Nanobody variants against a phage tail assembly protein

Target, phage tail assembly protein: MNTPVTTTVPLETPIKRGEQTITELTVRKPSAGELRGCSLMDLMRMEVTALHTVLPRITTPTLTQHDVSQMDPADLTQLATTVSNFLLPKAAKGEEFPTESKTPSPTLQ

Starting nanobody, numbered sequentially along the chain: EVQLVESGGGLVQAGGSLRLFCAASGFTEGPLGMAWLRQAPGKRREWVAYIPPVGLTNYADSVRDRFTISRDNAKNTVSLQMNSLKPEDTAIYFCAAISWTPLGGGQSYKNKLHWGQGTQVTVSS

Predicted structure:
């Protein structure tokens, strides 16, 4: 259980920090401690304070509050949805956008 | 091969209503969430509304009590009902979807951001 669940997020608008150019981020599934000081509802609402609090804790390269405030809204949306998806139970995801298949999942065992 | 197609844009007088539609096809894994963004002439793109796979919808403050995002899973569509339209709402409206693609190894994913081509909404005074 030591390998973290992560998601790689390619950025629509690269982030420049001096000589660094960041073209993608790795986002880790947050622990309960990493959610301290913010609520899931605030993250789902894309509240700036909640995102500023959580994203530096779980992104690689680490985002600063300034980075978050200047991000392309499409990239911020990707990050917010990635976080919310990490936190939702799989059963709660049953309303995902449908594919062509209507075949039931294989028998649960 | 994911395709998003917006429709329903047009010309409307201030105070009027429009409903935009986004038809999605080609997803092999469901999208993480669906959003509407817009871009007015000479301005930066801005976020309008978001609907997660499950949970609460959310809206930019400028549209909150006037716009409603909804999803129809049977028809693979997301819509944006726009009421009490103002000239400031004039923009190209884009549908966006975010999906996860598994990476090898089973515990990592890569996001994919998908865009439609946009539909024009023009609100005259």
């Amino acid at each position: 259980m030591n390998t973290p669940v992560t998601t790689t997020v390619p950025l629509e608008t690269p982030i420049k920090r001096g000589e660094q150019t960041i073209t993608e981020l790795t986002v880790r599934k947050p622990s309960a401690g990493e959610l301290r000081g913010c609520s899931l509802m605030d993250l789902m609402r894309m509240e700036v304070t909640a995102l500023h609090t959580v994203l530096p804790r779980i992104t690689t390269p680490t985002l600063t509050q300034h980075d978050v405030s200047q991000m392309d809204p499409a990239d911020l949306t990707q990050l917010a949805t990635t976080v919310s998806n990490f936190l939702l139970p799989k059963a709660a995801k049953g309303e995902e956008f449908p594919t062509e298949s209507k075949t039931p999942s294989p028998t649960l065992q | 091969e994911v395709q998003l197609v917006e429709s329903g844009g047009g010309l409307v007088q201030a105070g009027g209503s429009l409903r935009l539609f986004c038809a999605a096809s080609g997803f092999t894994e469901g999208p993480l969430g669906m959003a509407w963004l817009r871009q007015a002439p000479g301005k930066r793109r801005e976020w309008v509304a978001y609907i997660p796979p499950v949970g609460l919808t959310n809206y930019a403050d400028s549209v909150r009590d006037r716009f409603t995002i909804s999803r129809d899973n049977a028809k693979n569509t997301v819509s944006l009902q726009m009421n009490s339209l103002k000239p400031e709402d004039t923009a190209i409206y884009f549908c966006a979807a975010i999906s996860w693609t598994p990476l090898g190894g089973g515990q990592s994913y890569k996001n994919k951001l998908h865009w439609g081509q946009g539909t024009q909404v023009t609100v005259s005074s």

Every structure and every effect on binding described here is computed, not measured.

1. In the starting design, which is the first parent, binder Lys110 in the CDR3 loop rests against target Thr8 and Pro10. Does Lys110Val damage the interface? Result: Yes, predicted binding suffers badly. The design has no reliable pose, so its contacts are unknown. Valine may be too short to cover the surface that the long hydrocarbon stem of lysine reaches. The parent stays.

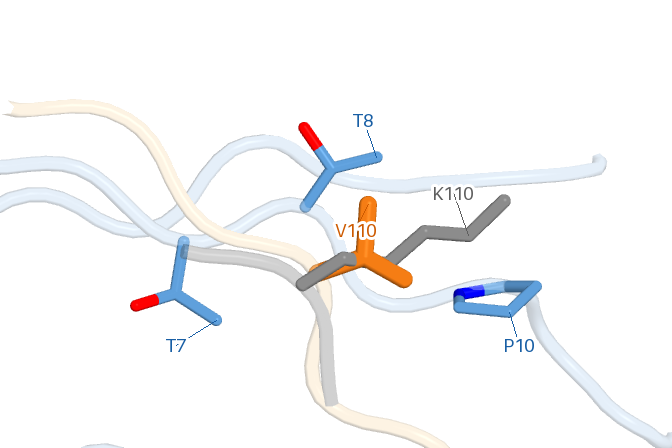
Lys110Val beside target Thr7, Thr8 and Pro10, with the old side chain gray, the new one orange and target residues blue. Only one of the repeated predictions is pictured each time, with dashes for its possible hydrogen bonds; a bond that most other predictions lack is treated as absent in the text.

2. Binder Leu113, also in CDR3, lies against target Glu12 and Gln78. Is Leu113Val a help, a hindrance or neither? Result: A hindrance to predicted binding, so leucine stays. The complex cannot be modelled with confidence. Valine is still nonpolar but one carbon shorter, which suggests that reach matters here.

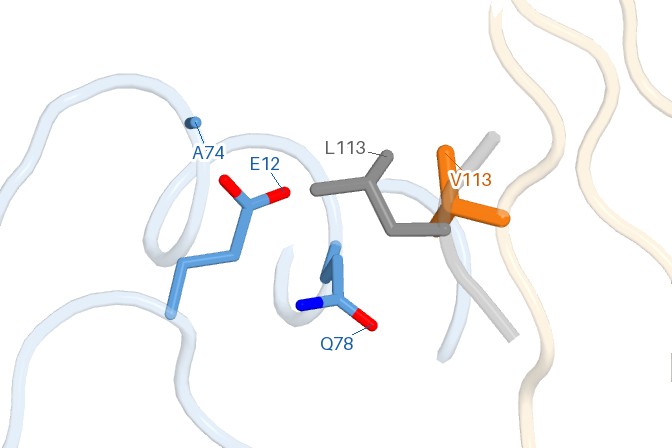
Leu113Val with target Glu12, Ala74 and Gln78.

3. Binder Asn111 in CDR3 makes a backbone-to-backbone hydrogen bond with target Thr8, touches Val9 and hydrogen-bonds to Thr82. Is Asn111Pro affinity-enhancing, affinity-reducing or neutral? Result: Strongly affinity-reducing in the prediction, and the swap is dropped. No dependable pose emerges. Proline has no backbone NH to donate and restricts the chain's shape, so it probably disrupts pairing with the target strand while also removing a polar side chain.

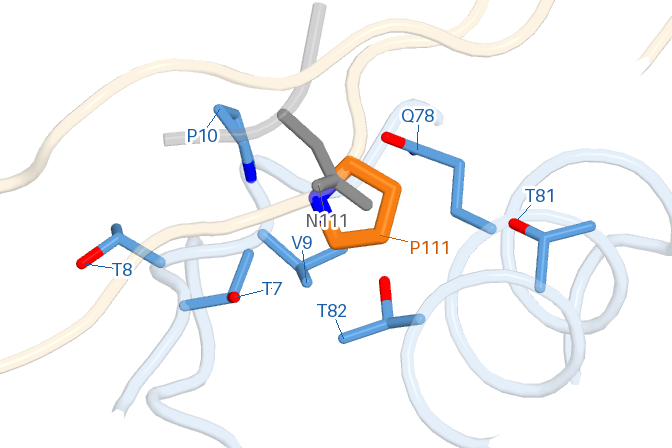
Asn111Pro laid onto the parent's pose, near target Thr8, Val9, Gln78 and Thr82.

4. Binder Ile98 in CDR3 sits against Thr77, Gln78 and Thr81 on a target helix. Is Ile98Gln bad news for binding? Result: Yes, binding is predicted to weaken, and isoleucine stays. The new contacts are uncertain. Although these target residues are polar, their methyl and methylene groups offer a surface that plausibly suits a branched hydrocarbon better than a flexible amide.

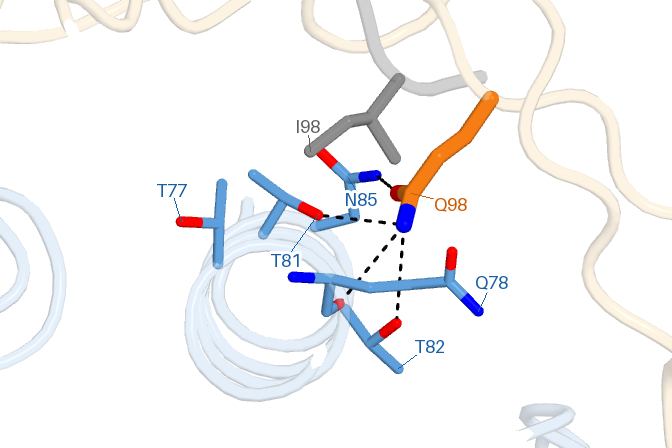
Ile98Gln with target Thr77, Gln78, Thr81, Thr82 and Asn85.

5. Leu113His puts an imidazole ring where the binder's leucine meets target Glu12 and Gln78. Is this design likely to gain or lose affinity? Result: It is expected to lose affinity, so the parent stands. It cannot be placed confidently on the target. A flat, polar ring may fit the carbon stems of those two side chains less well than leucine does.

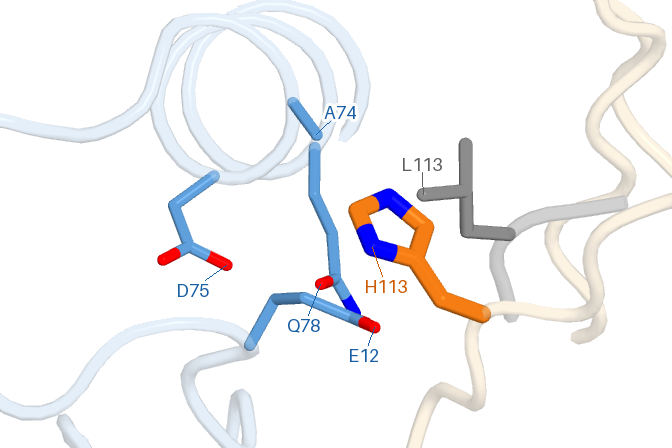
Leu113His with target Glu12, Ala74, Asp75 and Gln78.

6. Asn111Asp turns the binder's amide into a carboxylate, at the position that contacts target Thr8, Val9 and Thr82. Is binding preserved? Result: No, predicted binding is greatly reduced, and the swap is discarded. There is no trustworthy pose to inspect. Aspartate is about the size of asparagine, so the likely trouble is chemical: its side chain cannot donate a hydrogen bond, and its charge is costly to remove from water.

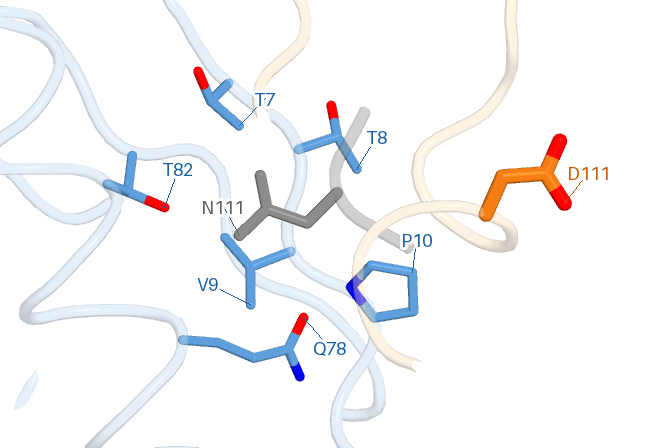
Asn111Asp laid onto the parent's pose, near target Thr8, Val9, Gln78 and Thr82.

7. Leu113Gln replaces the binder leucine beside target Glu12 and Gln78 with a neutral amide. Does it damage the interface? Result: Yes, computed binding suffers severely, and leucine is retained. The pose is unresolved. Glutamine has enough length, so taken with valine and histidine it suggests that this position needs nonpolar bulk as well as reach.

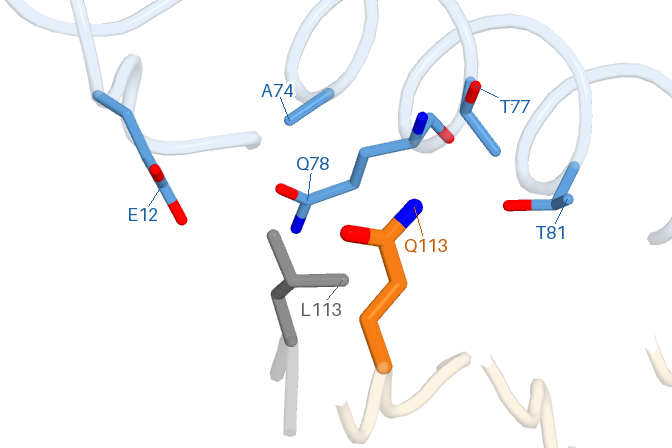
Leu113Gln with target Glu12, Ala74, Thr77, Gln78 and Thr81.

8. Asn111Val puts a small, branched hydrocarbon at the binder position touching target Thr8, Val9 and Thr82. What is the verdict: help, hindrance or neither? Result: A major hindrance to modelled binding, and the parent is unchanged. No convincing placement is found. Valine keeps the backbone NH, so the loss may come from its side chain's inability to hydrogen-bond to nearby polar groups.

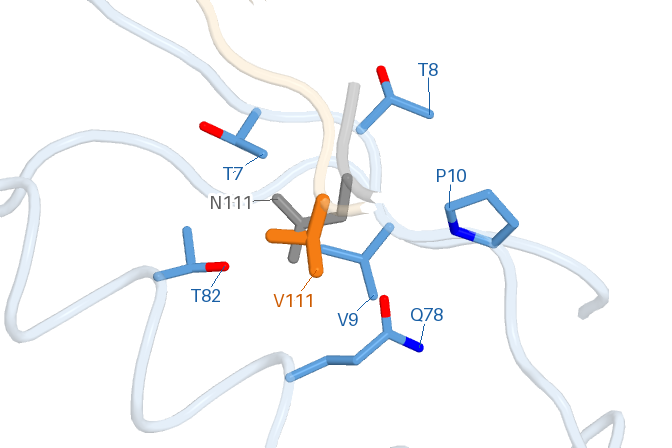
Asn111Val laid onto the parent's pose, near target Thr8, Val9, Gln78 and Thr82.

9. Lys110Asp reverses the charge of the binder residue lying on target Thr8 and Pro10. Is it affinity-enhancing, affinity-reducing or neutral? Result: Predicted to be affinity-reducing, so lysine stays. Its contacts cannot be assigned reliably. Short, charged aspartate probably offers little surface for the proline ring to rest on, though the effects of length and charge cannot be separated here.

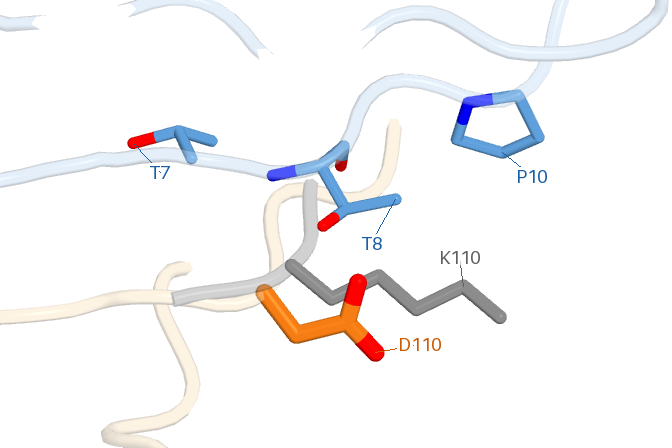
Lys110Asp with target Thr7, Thr8 and Pro10.

10. Asn111Leu gives the binder a nonpolar side chain of roughly asparagine's outline next to target Thr8, Val9 and Thr82. Is that bad news for binding? Result: Yes, very bad news in the prediction, and the swap is set aside. The design finds no well-defined pose. As with valine, the likely cost is the loss of side-chain hydrogen bonding.

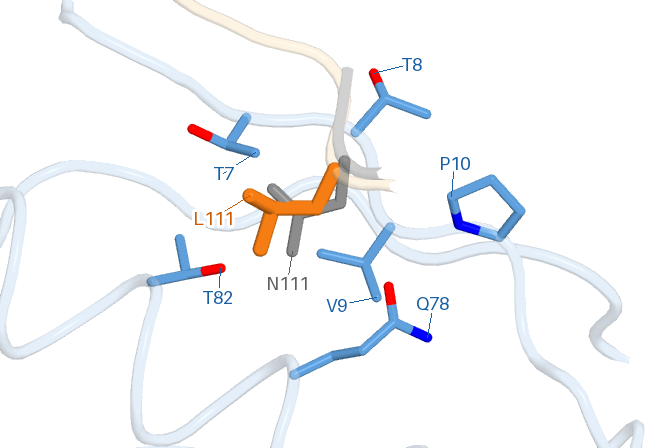
Asn111Leu laid onto the parent's pose, near target Thr8, Val9, Gln78 and Thr82.

11. Binder Phe27 in CDR1 has no consistent contact with the target. Is Phe27Leu likely to gain or lose affinity? Result: Likely neither; predicted affinity holds, and the parent is kept. The binder's pose moves, but leucine makes no lasting contact either, which probably explains why the swap matters so little.

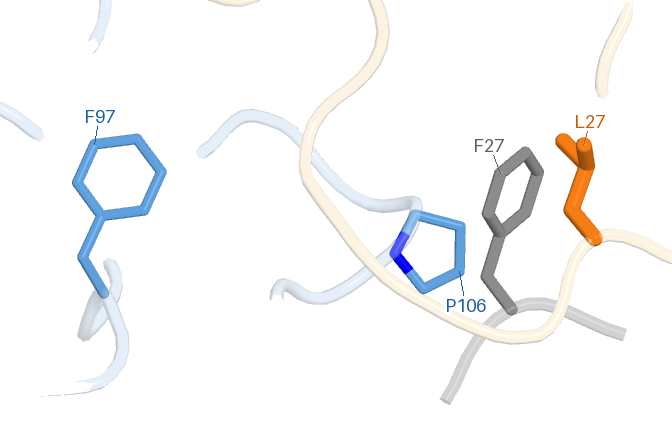
Phe27Leu with target Phe97 and Pro106.

12. Binder Pro31, also in CDR1, lacks a stable partner on the target. Is binding preserved with Pro31Tyr? Result: Yes, modelled binding is essentially preserved, and the swap is not carried forward. Tyrosine finds no regular partner. Elsewhere, binder Leu32 now touches target Thr81 and binder Tyr109 touches target Val5, but these additions bring no clear benefit.

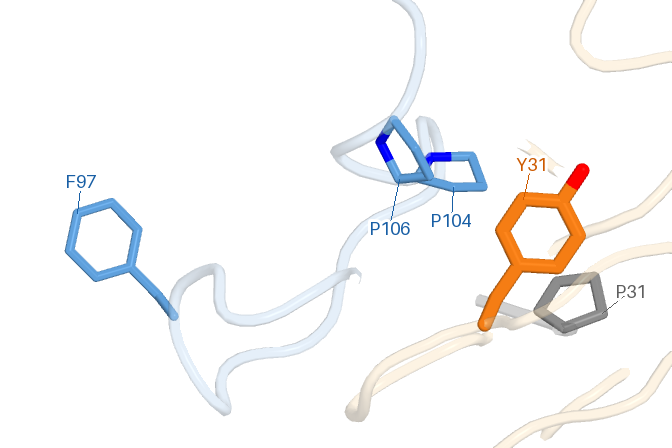
Pro31Tyr with target Phe97, Pro104 and Pro106.

13. Binder Trp100 in CDR3 leans on Asn85 in a target helix. Does Trp100Gln damage the interface? Result: No, it is predicted to benefit binding, and this design becomes the parent. Glutamine only grazes target Thr7 and Asn85, and the binder settles differently. Binder Tyr50 trades its packing against target Thr81 for target Arg45, while binder Val54 gains contact with target Leu88. Since glutamine itself touches so little, the gain may come from removing a bulky ring and letting CDR2 seat better.

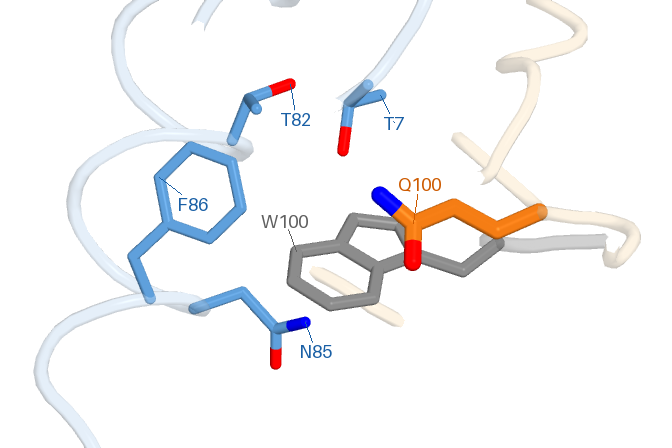
Trp100Gln with target Thr7, Thr82, Asn85 and Phe86.

14. Asn111Thr introduces a hydroxyl at the binder position that contacts target Thr8, Val9 and Thr82. Is it a help, a hindrance or neither? Result: A help to predicted binding, and it joins Gln100 in the new parent. Threonine keeps the backbone pairing with target Thr8 and adds hydrogen bonds to that residue's backbone and to target Gln78, giving up the Val9 and Thr82 contacts. Similarly shaped valine fares far worse, albeit on the earlier parent, which suggests that a small, uncharged side chain able to donate a hydrogen bond is what suits this site.

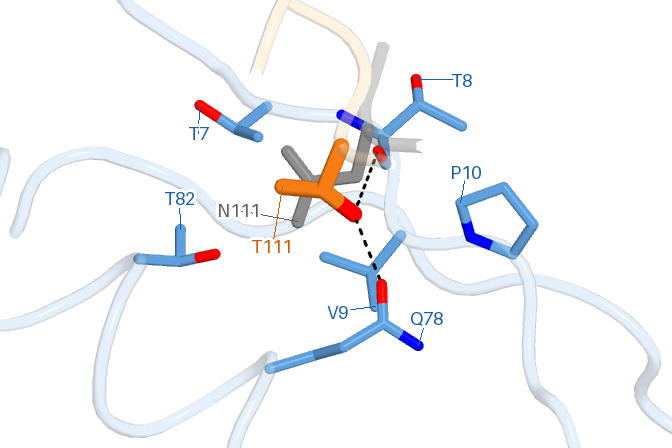
Asn111Thr with target Thr8, Val9, Gln78 and Thr82.

15. Lys110Ile removes the charge from the binder residue resting on target Thr8 and Pro10. Is it affinity-enhancing, affinity-reducing or neutral? Result: Neutral in the prediction, so lysine remains. The pose shifts, yet isoleucine touches the same two residues, suggesting that hydrocarbon contact matters more than positive charge. Its extra carbon may explain why it is tolerated where valine is not, but the two swaps are made on different parents.

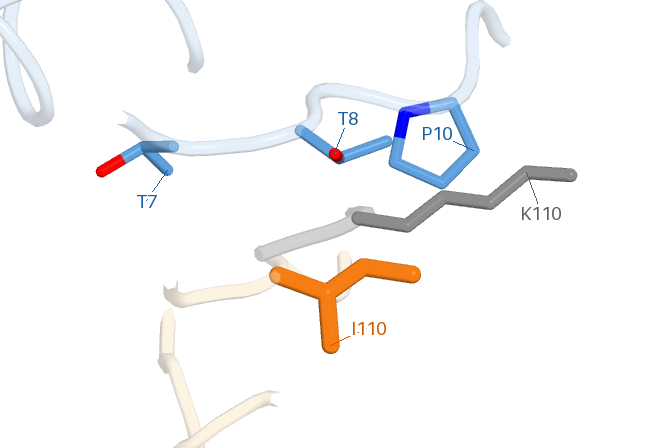
Lys110Ile with target Thr7, Thr8 and Pro10.

16. Binder Pro52 in CDR2 makes only glancing contact with target Met44 and Ser84. Is Pro52Asn bad news for binding? Result: No, it is good news for computed binding, and the design becomes the parent. Asparagine hydrogen-bonds to the backbone of target Met44 and to Ser84. Nearby, binder Leu56 gains contact with Met44, and binder Asn58 moves its hydrogen bond from the backbone of target Arg45 to that of Met46. The amide probably helps by satisfying polar groups that proline's ring cannot.

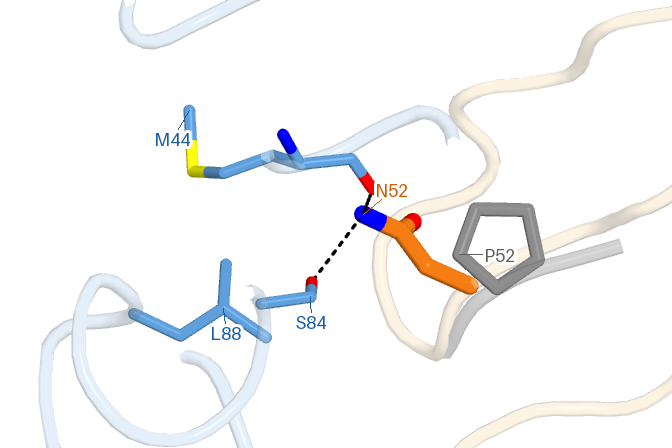
Pro52Asn with target Met44, Ser84 and Leu88.

17. Lys110Arg keeps a long, positive binder side chain at the position touching target Thr8 and Pro10. Is it likely to gain or lose affinity? Result: Likely neither; affinity is expected to hold, and the parent stays. Arginine retains both contacts and adds a salt bridge to target Glu24. That attraction may be offset by the cost of shedding water and immobilizing a flexible side chain.

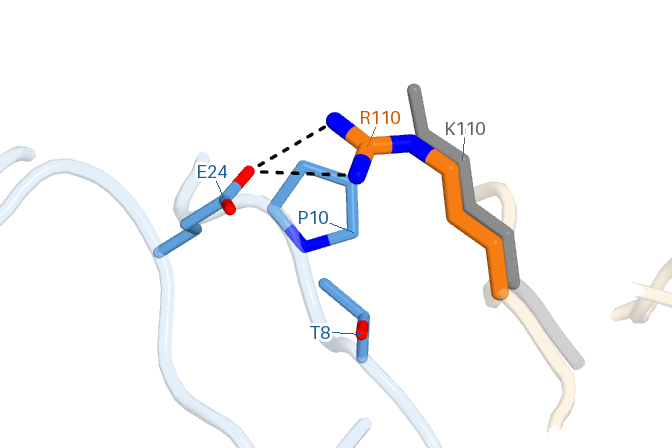
Lys110Arg with target Thr8, Pro10 and Glu24.

18. Binder Pro53 in CDR2 nestles against target Leu88. Is binding preserved with Pro53Ile? Result: Yes, predicted binding is essentially preserved, and proline is kept. Isoleucine only brushes Leu88 despite its larger size, so close packing at this position may contribute little.

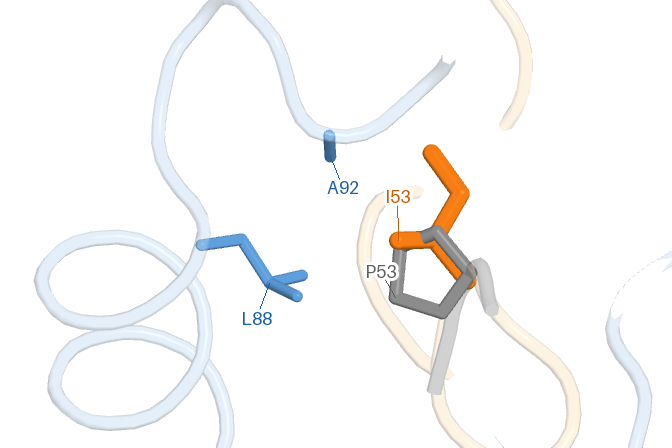
Pro53Ile with target Leu88 and Ala92.

The best design overall carries Pro52Asn, Trp100Gln and Asn111Thr. Its predicted binding is far better than that of the starting design, and its interface is modelled with moderate confidence.

Its sequence: EVQLVESGGGLVQAGGSLRLFCAASGFTEGPLGMAWLRQAPGKRREWVAYINPVGLTNYADSVRDRFTISRDNAKNTVSLQMNSLKPEDTAIYFCAAISQTPLGGGQSYKTKLHWGQGTQVTVSS

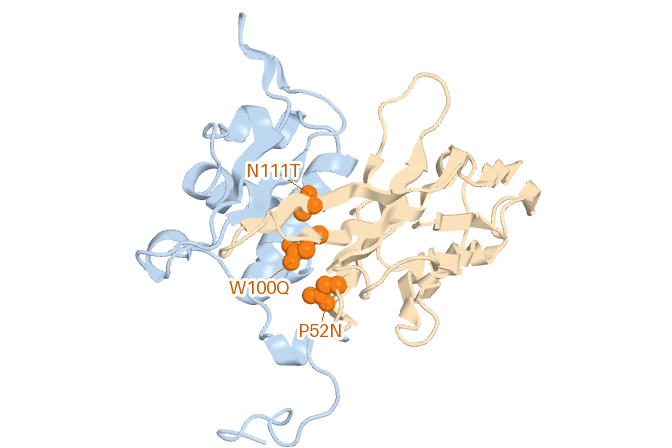
The whole final complex, with the target pale blue, the binder pale orange and the side chains that differ from the start as orange spheres.

The predictions favor a binder whose CDR3 pairs with the target's strand at Thr6 and Thr8, through the backbones of binder residues 107, 109 and 111, while also covering the neighboring helix. Binder position 111 does best with threonine, a small, neutral hydrogen-bond donor that links strand and helix. Nonpolar bulk is preferred at binder Ile98, against target Thr77, Gln78 and Thr81, and at binder Leu113, against target Glu12 and Gln78. Position 110 appears to need enough hydrocarbon to cover target Thr8 and Pro10, which lysine, arginine and isoleucine all supply. At 100, glutamine is favored over bulky tryptophan.

In CDR2, the predictions favor asparagine at 52, bridging target Met44 and Ser84, with nonpolar binder Val54 and Leu56 alongside. The framework also takes part in the modelled interface, although no swap tests it: binder Leu37 and Trp115 meet target Ala74, binder Trp47 meets target Met46, and binder Arg45 forms a salt bridge with target Asp72.

The binder choices predicted to weaken binding are proline, aspartate, valine or leucine at 111, shorter or polar side chains at 113, valine or aspartate at 110, and glutamine at 98. The swaps tried at 27, 31 and 53 make little difference either way.